# An antibody Fv against a bacterial VRR-NUC domain-containing protein

The surface that this antibody Fv covers on its target, a bacterial VRR-NUC domain-containing protein, spans helices, strands and loops. It combines phenylalanines and tryptophans with charged and polar side chains. All structures and binding effects described here are computed, and none is measured.

Target sequence: MIESDFTRAVHKKIPATVRKWKINDNFFGGVSDAFYRRLDGVGSPTWVEYKYIKALPKRESTLIVPKLSAQQRVWLEEAEAAGEKAFVIVGYKSKGVVYALDELDGITCEEFQKRLQSYQQLADVITASVQM

Starting design: VH: EVQLVQSGAEVKKPGASVKVSCKASGFTFTLYPMHWVRQAPGQGLEWIGYIDPYKGEATYARKFQGRVTMTADTSTSTVYMELSSLRSEDTAVYYCARLKRKQGFTLAYWGQGTLVTVSS VL: DVQVTQSPSSLSASVGDRVTITCRSSQSLKDSDGIDRLSWYLHKPGKAPQLLIYEVSLRASGVPDRFSGSGSGTDFTLTISSLQPEDFATYYCQQQKSSGITFGQGTKVEIK

Backbone model:
Amino acid sequence: MIESDFTRAVHKKIPATVRKWKINDNFFGGVSDAFYRRLDGVGSPTWVEYKYIKALPKRESTLIVPKLSAQQRVWLEEAEAAGEKAFVIVGYKSKGVVYALDELDGITCEEFQKRLQSYQQLADVITASVQM
Amino acid sequence: EVQLVQSGAEVKKPGASVKVSCKASGFTFTLYPMHWVRQAPGQGLEWIGYIDPYKGEATYARKFQGRVTMTADTSTSTVYMELSSLRSEDTAVYYCARLKRKQGFTLAYWGQGTLVTVSS
Amino acid sequence: DVQVTQSPSSLSASVGDRVTITCRSSQSLKDSDGIDRLSWYLHKPGKAPQLLIYEVSLRASGVPDRFSGSGSGTDFTLTISSLQPEDFATYYCQQQKSSGITFGQGTKVEIK
């Protein structure tokens, strides 16, 4: 399983009432984000950067740090500063963990494993985020 | 506040080139492509292309391929559009424009326009 | 390239009139999420173009609710429910699917 397979599996669980858009065709500059909003355009959008890891670190205390480019980090930070929602999802097998922007220095492997969520749970987080 | 400020009006002879500038402020310059659109007198809006200021790579509408060059200077947050081999039908107001992400990534921020007149 | 064609090319109307402008695309404008990438702009001489409607029917910020859009696939409509003095302008549809941007030829709305 690769990052794109993981992202697609999450997207299959997002209801049709949420606009989902992968923004590759209209943005160059190193930003490859998924974009979500209500179909009616009300409220603020949510930005999600997807990452995927194939293996966990050996030690439970080792930090799992999502690998973001400088451009990816600036994009998410500007979105949050503008009142939009932004977070990172790190996939592992058929599950993933939601990182807030203030968690991007890493969380321990132990905490990562405790926070693993199913595709449906991740889709529910995204769906709820665009209602706010 | 997003602002796009363009260079002043230009008068050129047929066969010459023109280079119009667009200085950006109020946003991270390298995150957004800069589009160019023109309107000739009595004509409609015509998309010319865009430049990715991060990679310095541009995409041009087929009609302008071979005559237009777009460049970006990240140190001054300025995009340039150069149109060569000018003809009288290139007389137009030229606009730079940026997408607005909250409004479906549509062109919602526009420069004030630059009149380019090509006359013999 | 995707082409968009407007009808009519011009029209005369009075303040208070209901105005309808159509836009036809040479191919479907739906993206992978089933959303049509069709926008409407207002343009007055000496001013920058102003976005009115995006994604067929969503009004841009500050656009009055007398402006509405509808349609799907290849056929789209802009409606001005009660024309105001400031609405005399040229209107453009615009496609923004993956092959770049194309504007319609424009529809000039003139005072009668």
């Amino acid at each position: 399983m690769i990052e794109s397979d993981f992202t697609r599996a999450v997207h299959k669980k997002i209801p049709a009432t949420v606009r989902k858009w992968k923004i590759n065709d209209n943005f160059f500059g190193g930003v490859s984000d998924a974009f979500y909003r209500r179909l009616d355009g009300v409220g603020s959008p949510t930005w999600v950067e997807y990452k995927y890891i194939k293996a966990l670190p050996k030690r439970e205390s080792t930090l799992i740090v999502p690998k973001l480019s400088a451009q990816q980090r600036v994009w998410l930070e500007e979105a949050e500063a503008a009142g939009e929602k932004a977070f990172v999802i790190v996939g592992y097998k058929s599950k993933g963990v939601v990182y807030a922007l203030d968690e991007l220095d890493g969380i321990t492997c132990e905490e990562f494993q405790k926070r693993l969520q199913s595709y449906q749970q991740l889709a529910d987080v995204i769906t709820a985020s665009v209602q706010m | 506040e997003v602002q796009l400020v363009q260079s002043g009006a230009e008068v050129k002879k047929p066969g010459a080139s023109v280079k119009v500038s667009c200085k950006a402020s109020g946003f991270t310059f390298t995150l957004y492509p800069m589009h160019w659109v023109r309107q000739a007198p009595g004509q409609g809006l015509e998309w010319i292309g865009y430049i990715d200021p991060y990679k310095g790579e541009a995409t041009y509408a087929r009609k302008f391929q071979g005559r237009v060059t777009m460049t970006a200077d990240t140190s001054t947050s300025t995009v340039y559009m150069e149109l060569s081999s000018l003809r009288s039908e290139d007389t137009a107001v030229y606009y730079c424009a940026r997408l607005k992400r909250k409004q479906g990534f549509t062109l919602a921020y526009w420069g004030q326009g630059t009149l380019v007149t090509v006359s013999s | 390239d995707v082409q968009v064609t407007q009808s009519p090319s011009s029209l005369s109307a009075s303040v208070g009139d209901r105005v309808t402008i159509t836009c036809r695309s040479s191919q479907s404008l739906k993206d992978s999420d089933g959303i049509d990438r069709l926008s409407w702009y207002l343009h007055k001489p000496g001013k920058a173009p102003q976005l009115l409607i995006y994604e067929v029917s969503l009004r841009a910020s500050g656009v009055p609710d007398r402006f509405s859009g509808s349609g799907s696939g290849t056929d789209f409509t802009l409606t001005i429910s009660s024309l105001q003095p400031e609405d005399f302008a040229t209107y453009y549809c615009q496609q923004q699917k993956s092959s770049g941007i194309t504007f319609g030829q424009g529809t000039k709305v003139e005072i009668k």

Numbering is sequential along each chain. Binder residues are marked heavy-chain or light-chain. Each design is built on and compared with the baseline, the best design so far.

## CDR-H2 and the light-chain loops

Heavy-chain Asp52, in CDR-H2, rests against target Phe28. Does D52W lose or gain affinity relative to the baseline?

It is predicted to lose affinity and is set aside. No reliable binding geometry emerges, but tryptophan may be too bulky for the site.

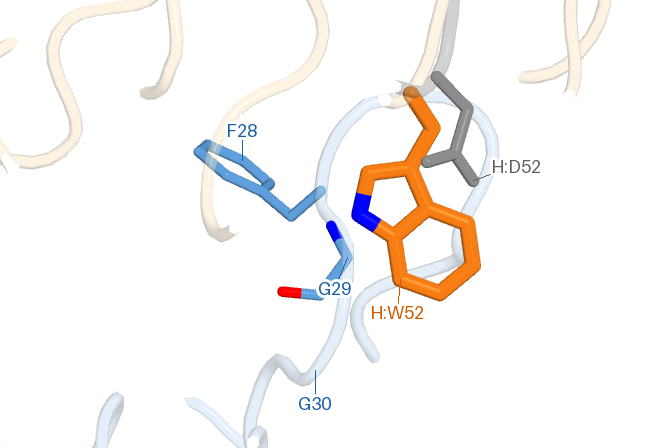
Heavy-chain D52W near target Phe28, Gly29 and Gly30, with the old side chain gray, the new one orange and the target's residues blue. The close-ups each come from a single predicted structure, whose polar contacts are dashed; the text counts only contacts that most of the models share.

Light-chain Leu58, in CDR-L2, lies against target Asp40. Is it true that L58F would impair recognition?

True, predicted recognition is impaired, so leucine stays. The modelled complex is uncertain, though a rigid ring may fit poorly beside this target loop.

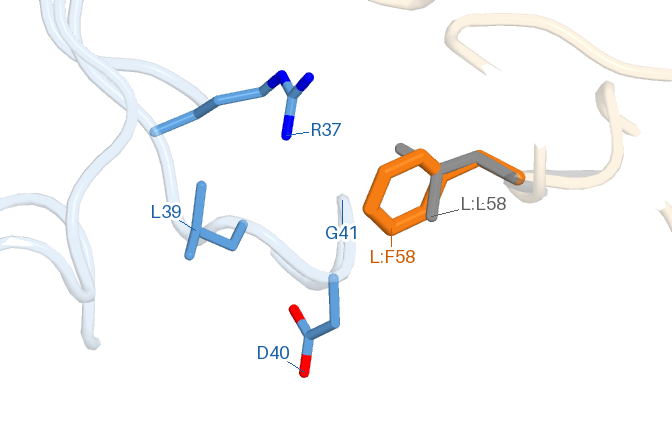
Light-chain L58F, laid onto the baseline pose, with target Arg37, Leu39, Asp40 and Gly41.

Light-chain Gln96, in CDR-L3, only grazes target Asn26. Can Q96N be ordered without fear of losing binding?

No, predicted binding drops sharply, and glutamine stays. The design has no dependable placement, and so faint a contact does not explain why shortening the side chain costs so much.

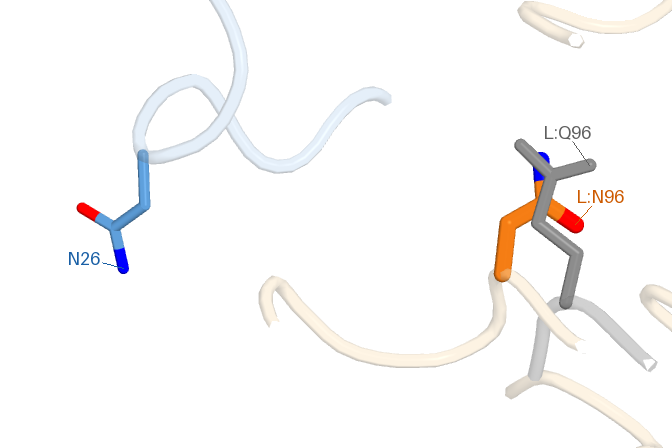
Light-chain Q96N beside target Asn26.

Light-chain Asp31 forms a salt bridge with target Arg19, light-chain Glu55 pairs with target Arg19 and Arg37, and light-chain Leu58 meets target Asp40. What is the expected outcome of D31M/E55Y/L58R?

Binding is expected to be severely impaired, so the baseline stands. The new contacts are uncertain. Removing two acidic partners of the target's arginines is a plausible cause, although the mutations cannot be judged separately here.

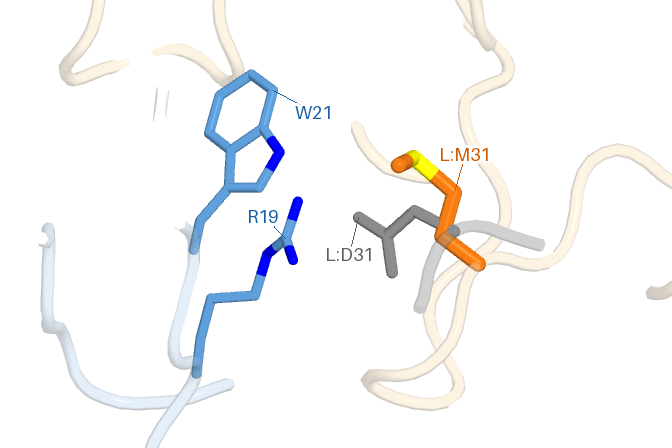
Light-chain D31M, laid onto the baseline pose, with target Arg19 and Trp21.

Light-chain Asp33, in CDR-L1, touches target Arg19 and Lys20, making both a salt bridge with the lysine and a hydrogen bond to its backbone. Does D33E bind less well than the baseline?

No, it is predicted to bind better and becomes the baseline. Glutamate keeps the packing and salt bridge with target Lys20 but gives up the other contacts. Elsewhere, heavy-chain Leu31 gains a backbone-to-backbone hydrogen bond with target Gly30, while heavy-chain Pro33 and His35 meet target Gly29 and Phe27, respectively. The longer acid may preserve the charge pair while letting the heavy chain settle.

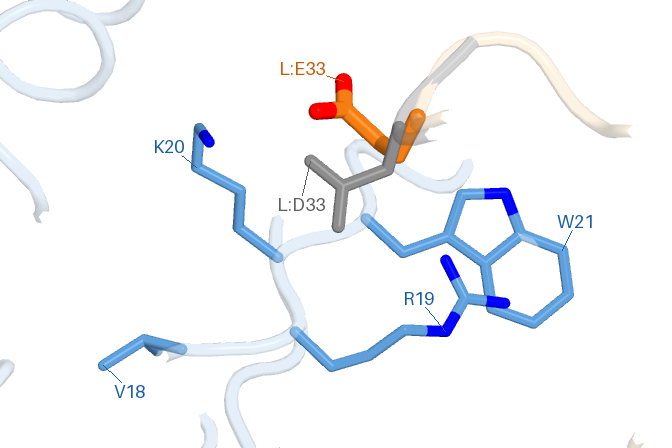
Light-chain D33E with target Val18, Arg19, Lys20 and Trp21.

## The heavy-chain loops and CDR-L1

Heavy-chain Arg101, in CDR-H3, lies against target Trp47, Trp75 and Ala79 and forms a salt bridge with target Glu84. Does R101P lose or gain affinity?

It gains predicted affinity and is carried forward. Proline touches target Trp47, while heavy-chain Tyr32 and Phe105 pick up target Phe28 and Phe35, respectively. The salt bridge goes, as do the recent contacts with target Gly29 and Gly30 and that between heavy-chain Lys102 and target Glu84. Proline may repay these losses by stiffening the loop against the aromatic surface.

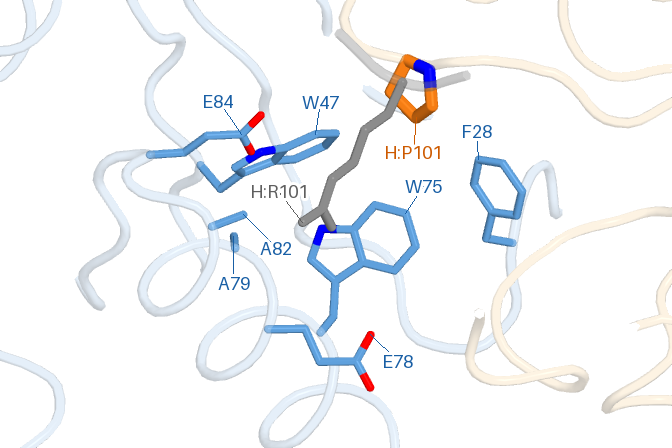
Heavy-chain R101P with target residues including Phe28, Trp47, Trp75 and Glu84.

Heavy-chain Lys55, in CDR-H2, has no lasting contact with the target. Is it true that K55T would impair recognition?

True, computed recognition is greatly impaired, and lysine stays. No trustworthy complex emerges, and the contacts offer no explanation.

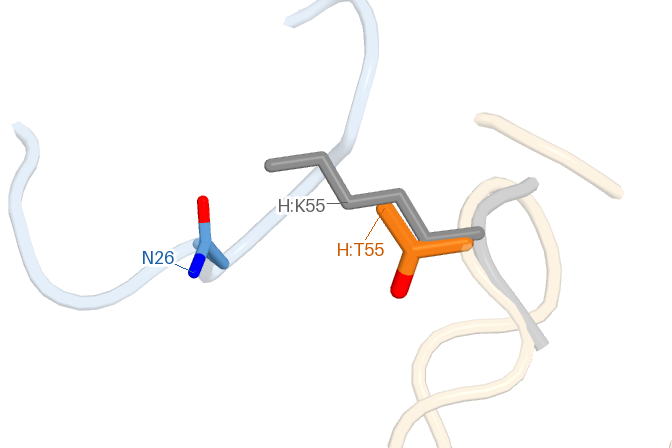
Heavy-chain K55T, laid onto the baseline pose, with target Asn26.

Heavy-chain Tyr32, in CDR-H1, touches target Phe28 and Trp75, while light-chain Asp31 and Leu58 still meet target Arg19 and Asp40. Can heavy-chain Y32N with light-chain D31N/L58M be ordered without risking binding?

No, predicted binding falls steeply, and all three are dropped. The geometry is unresolved. Losing an aromatic ring and a negative charge could both matter, but their shares are unknown.

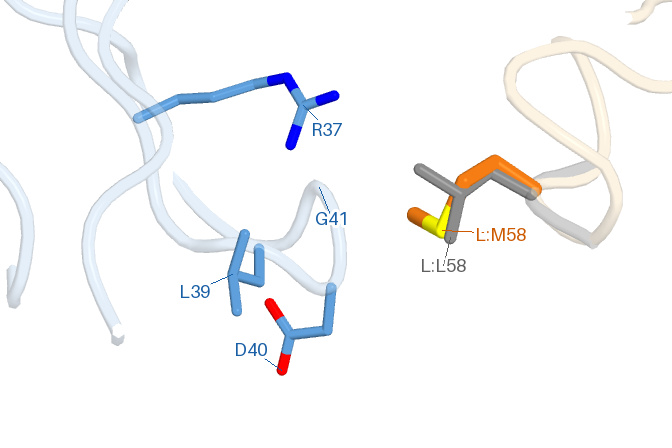
Light-chain L58M, laid onto the baseline pose, with target Arg37, Leu39, Asp40 and Gly41.

What outcome is expected when light-chain Asp31, a salt-bridge partner of target Arg19, changes alone through D31H?

Binding is expected to be far weaker, so aspartate stays. Histidine cannot be placed with confidence. Methionine, asparagine and histidine all remove the negative charge, and this single mutation gives the clearest suggestion that the salt bridge matters.

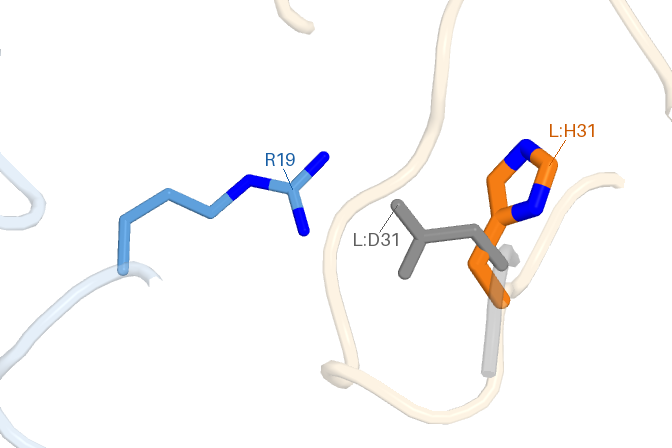
Light-chain D31H, laid onto the baseline pose, with target Arg19.

Heavy-chain Pro33, in CDR-H1, sits against target Phe27 and Phe28. Does P33N bind less well than the baseline?

No, modelled binding improves, making this the baseline. Asparagine hydrogen-bonds to the backbone of target Asn26 and Phe27. Heavy-chain Leu31 regains its bond with target Gly30, though heavy-chain Tyr32 leaves target Phe28. The gain probably comes from satisfying polar backbone groups, which can lie exposed even amid aromatic side chains.

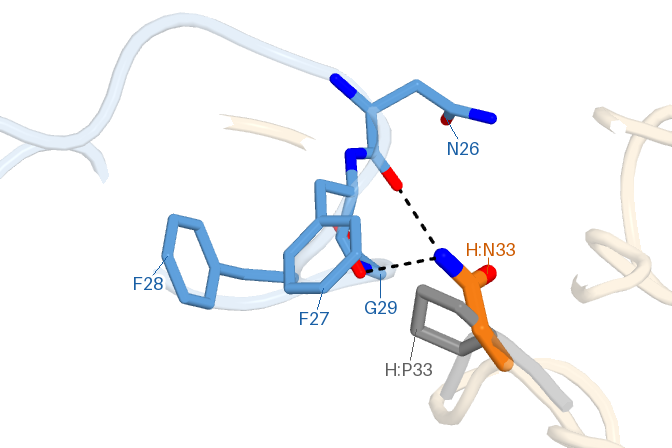
Heavy-chain P33N with target Asn26, Phe27, Phe28 and Gly29.

Heavy-chain Tyr50, in CDR-H2, leans on target Asn26 and Phe27. Does Y50F lose or gain affinity?

Neither: predicted affinity is about the same, and the baseline keeps tyrosine. Phenylalanine touches the same residues, suggesting that the ring matters more than the hydroxyl.

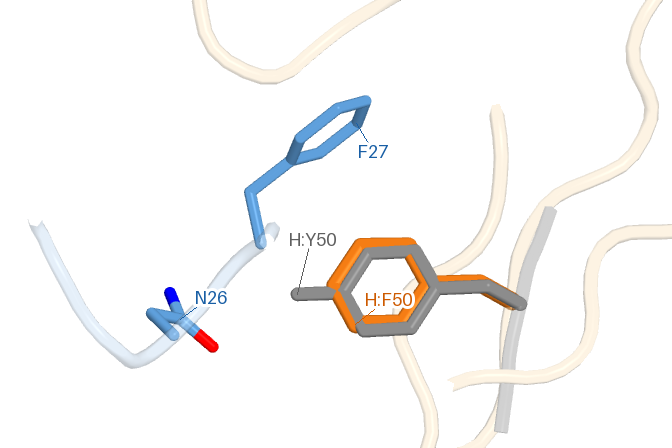
Heavy-chain Y50F with target Asn26 and Phe27.

## Around target Trp21 and Phe27

Heavy-chain Gly104, in CDR-H3, brushes target Trp21 and Arg37. Is it true that G104Q would impair recognition?

True, predicted recognition is far poorer, so glycine stays. Glutamine only skims target Arg19 and Arg37. Heavy-chain Lys102 gains a hydrogen bond to the backbone of target Gly43, but heavy-chain Leu99 loses target Phe27, and heavy-chain Phe105 trades target Phe35 for Val31. A side chain here may reshape the loop and disturb its aromatic packing.

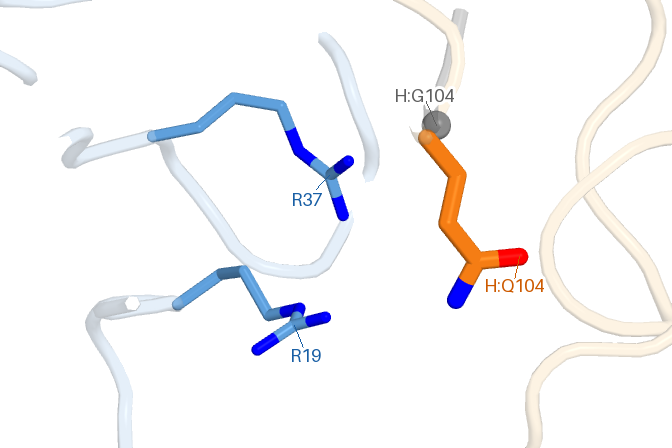
Heavy-chain G104Q with target Arg19 and Arg37.

Heavy-chain Tyr32 touches target Trp75. Light-chain Arg37 rests on target Trp21, close to the like charge of target Arg19, and light-chain Gly100 grazes target Phe27. Can heavy-chain Y32H with light-chain R37M/G100Y be ordered without fear of losing binding?

Yes, binding is predicted to improve, and all three enter the baseline. Histidine and methionine keep their respective tryptophan contacts, while the new tyrosine finds no steady partner. Light-chain Ser99 gains a hydrogen bond to target Asp25, whereas heavy-chain Leu99 loses target Phe28 and light-chain Gln96 loses target Phe27. Relief of charge repulsion is a plausible contributor, but no design isolates it.

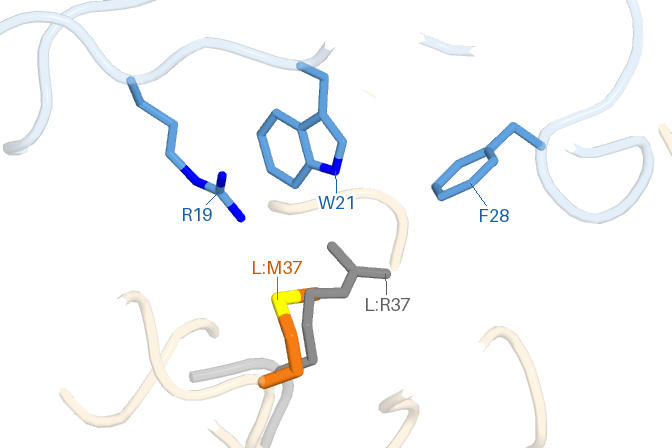
Light-chain R37M with target Arg19, Trp21 and Phe28.

Heavy-chain Asn33 bonds to the backbone of target Asn26 and Phe27, light-chain Glu33 pairs with target Lys20, and light-chain Tyr54, in the framework, just reaches target Arg37 and Gly41. What is expected of heavy-chain N33D with light-chain E33R/Y54F?

Predicted binding is much worse, and none is kept. Without a reliable structure the cause is open, but aspartate lacks asparagine's hydrogen-bond donor, and arginine could repel target Lys20.

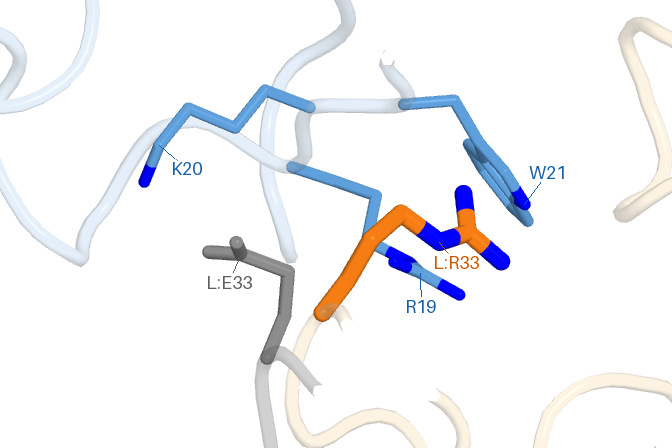
Light-chain E33R, laid onto the baseline pose, with target Arg19, Lys20 and Trp21.

Heavy-chain Leu31 touches target Gln71 and Trp75 and shares a backbone bond with target Gly30. Heavy-chain Tyr50 lies against target Asn26 and Phe27, now also bonding to the latter's backbone, and heavy-chain Gly104 brushes target Trp21. Does L31R/Y50E/G104V bind less well than the baseline?

Yes, far less well in the prediction, so the baseline stands. No clear binding arrangement emerges. Charges at two packing positions may be costly, and valine may disturb CDR-H3 as glutamine appears to.

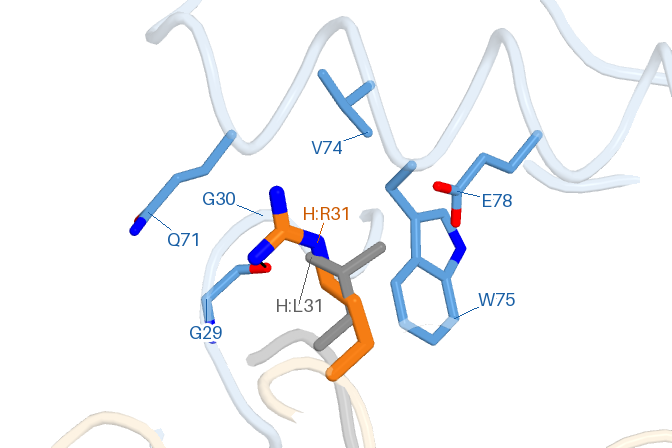
Heavy-chain L31R with target residues including Gly30, Gln71, Val74 and Trp75.

## The whole interface

The best design carries heavy-chain Y32H/P33N/R101P and light-chain D33E/R37M/G100Y. It is predicted to bind far better than the start, with a confidently modelled interface.

Final design: VH: EVQLVQSGAEVKKPGASVKVSCKASGFTFTLHNMHWVRQAPGQGLEWIGYIDPYKGEATYARKFQGRVTMTADTSTSTVYMELSSLRSEDTAVYYCARLKPKQGFTLAYWGQGTLVTVSS VL: DVQVTQSPSSLSASVGDRVTITCRSSQSLKDSEGIDMLSWYLHKPGKAPQLLIYEVSLRASGVPDRFSGSGSGTDFTLTISSLQPEDFATYYCQQQKSSYITFGQGTKVEIK

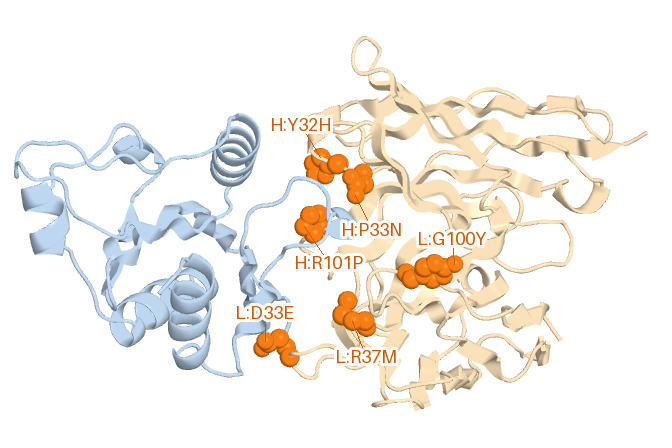
The final complex, with the target pale blue, the binder pale orange and side chains that differ from the start as orange spheres.

The predictions favor nonpolar and aromatic cover for the target's rings. Heavy-chain Phe105 meets target Trp21, Ile23, Phe28, Phe35 and Trp47, heavy-chain Leu31, His32 and Pro101 gather around target Trp75, and a ring at heavy-chain position 50 covers target Phe27. The backbone of target Asn26 and Phe27 suits an amide partner, supplied by heavy-chain Asn33.

They also favor acids facing target Arg19, Lys20 and Arg37, namely light-chain Asp31, Glu33 and Glu55, perhaps helped by an uncharged residue at light-chain position 37. They disfavor removing those acids, placing bulky rings at heavy-chain position 52 or light-chain position 58, and enlarging heavy-chain Gly104. Light-chain Gln96 and heavy-chain Lys55 also appear worth keeping, however little they touch the target.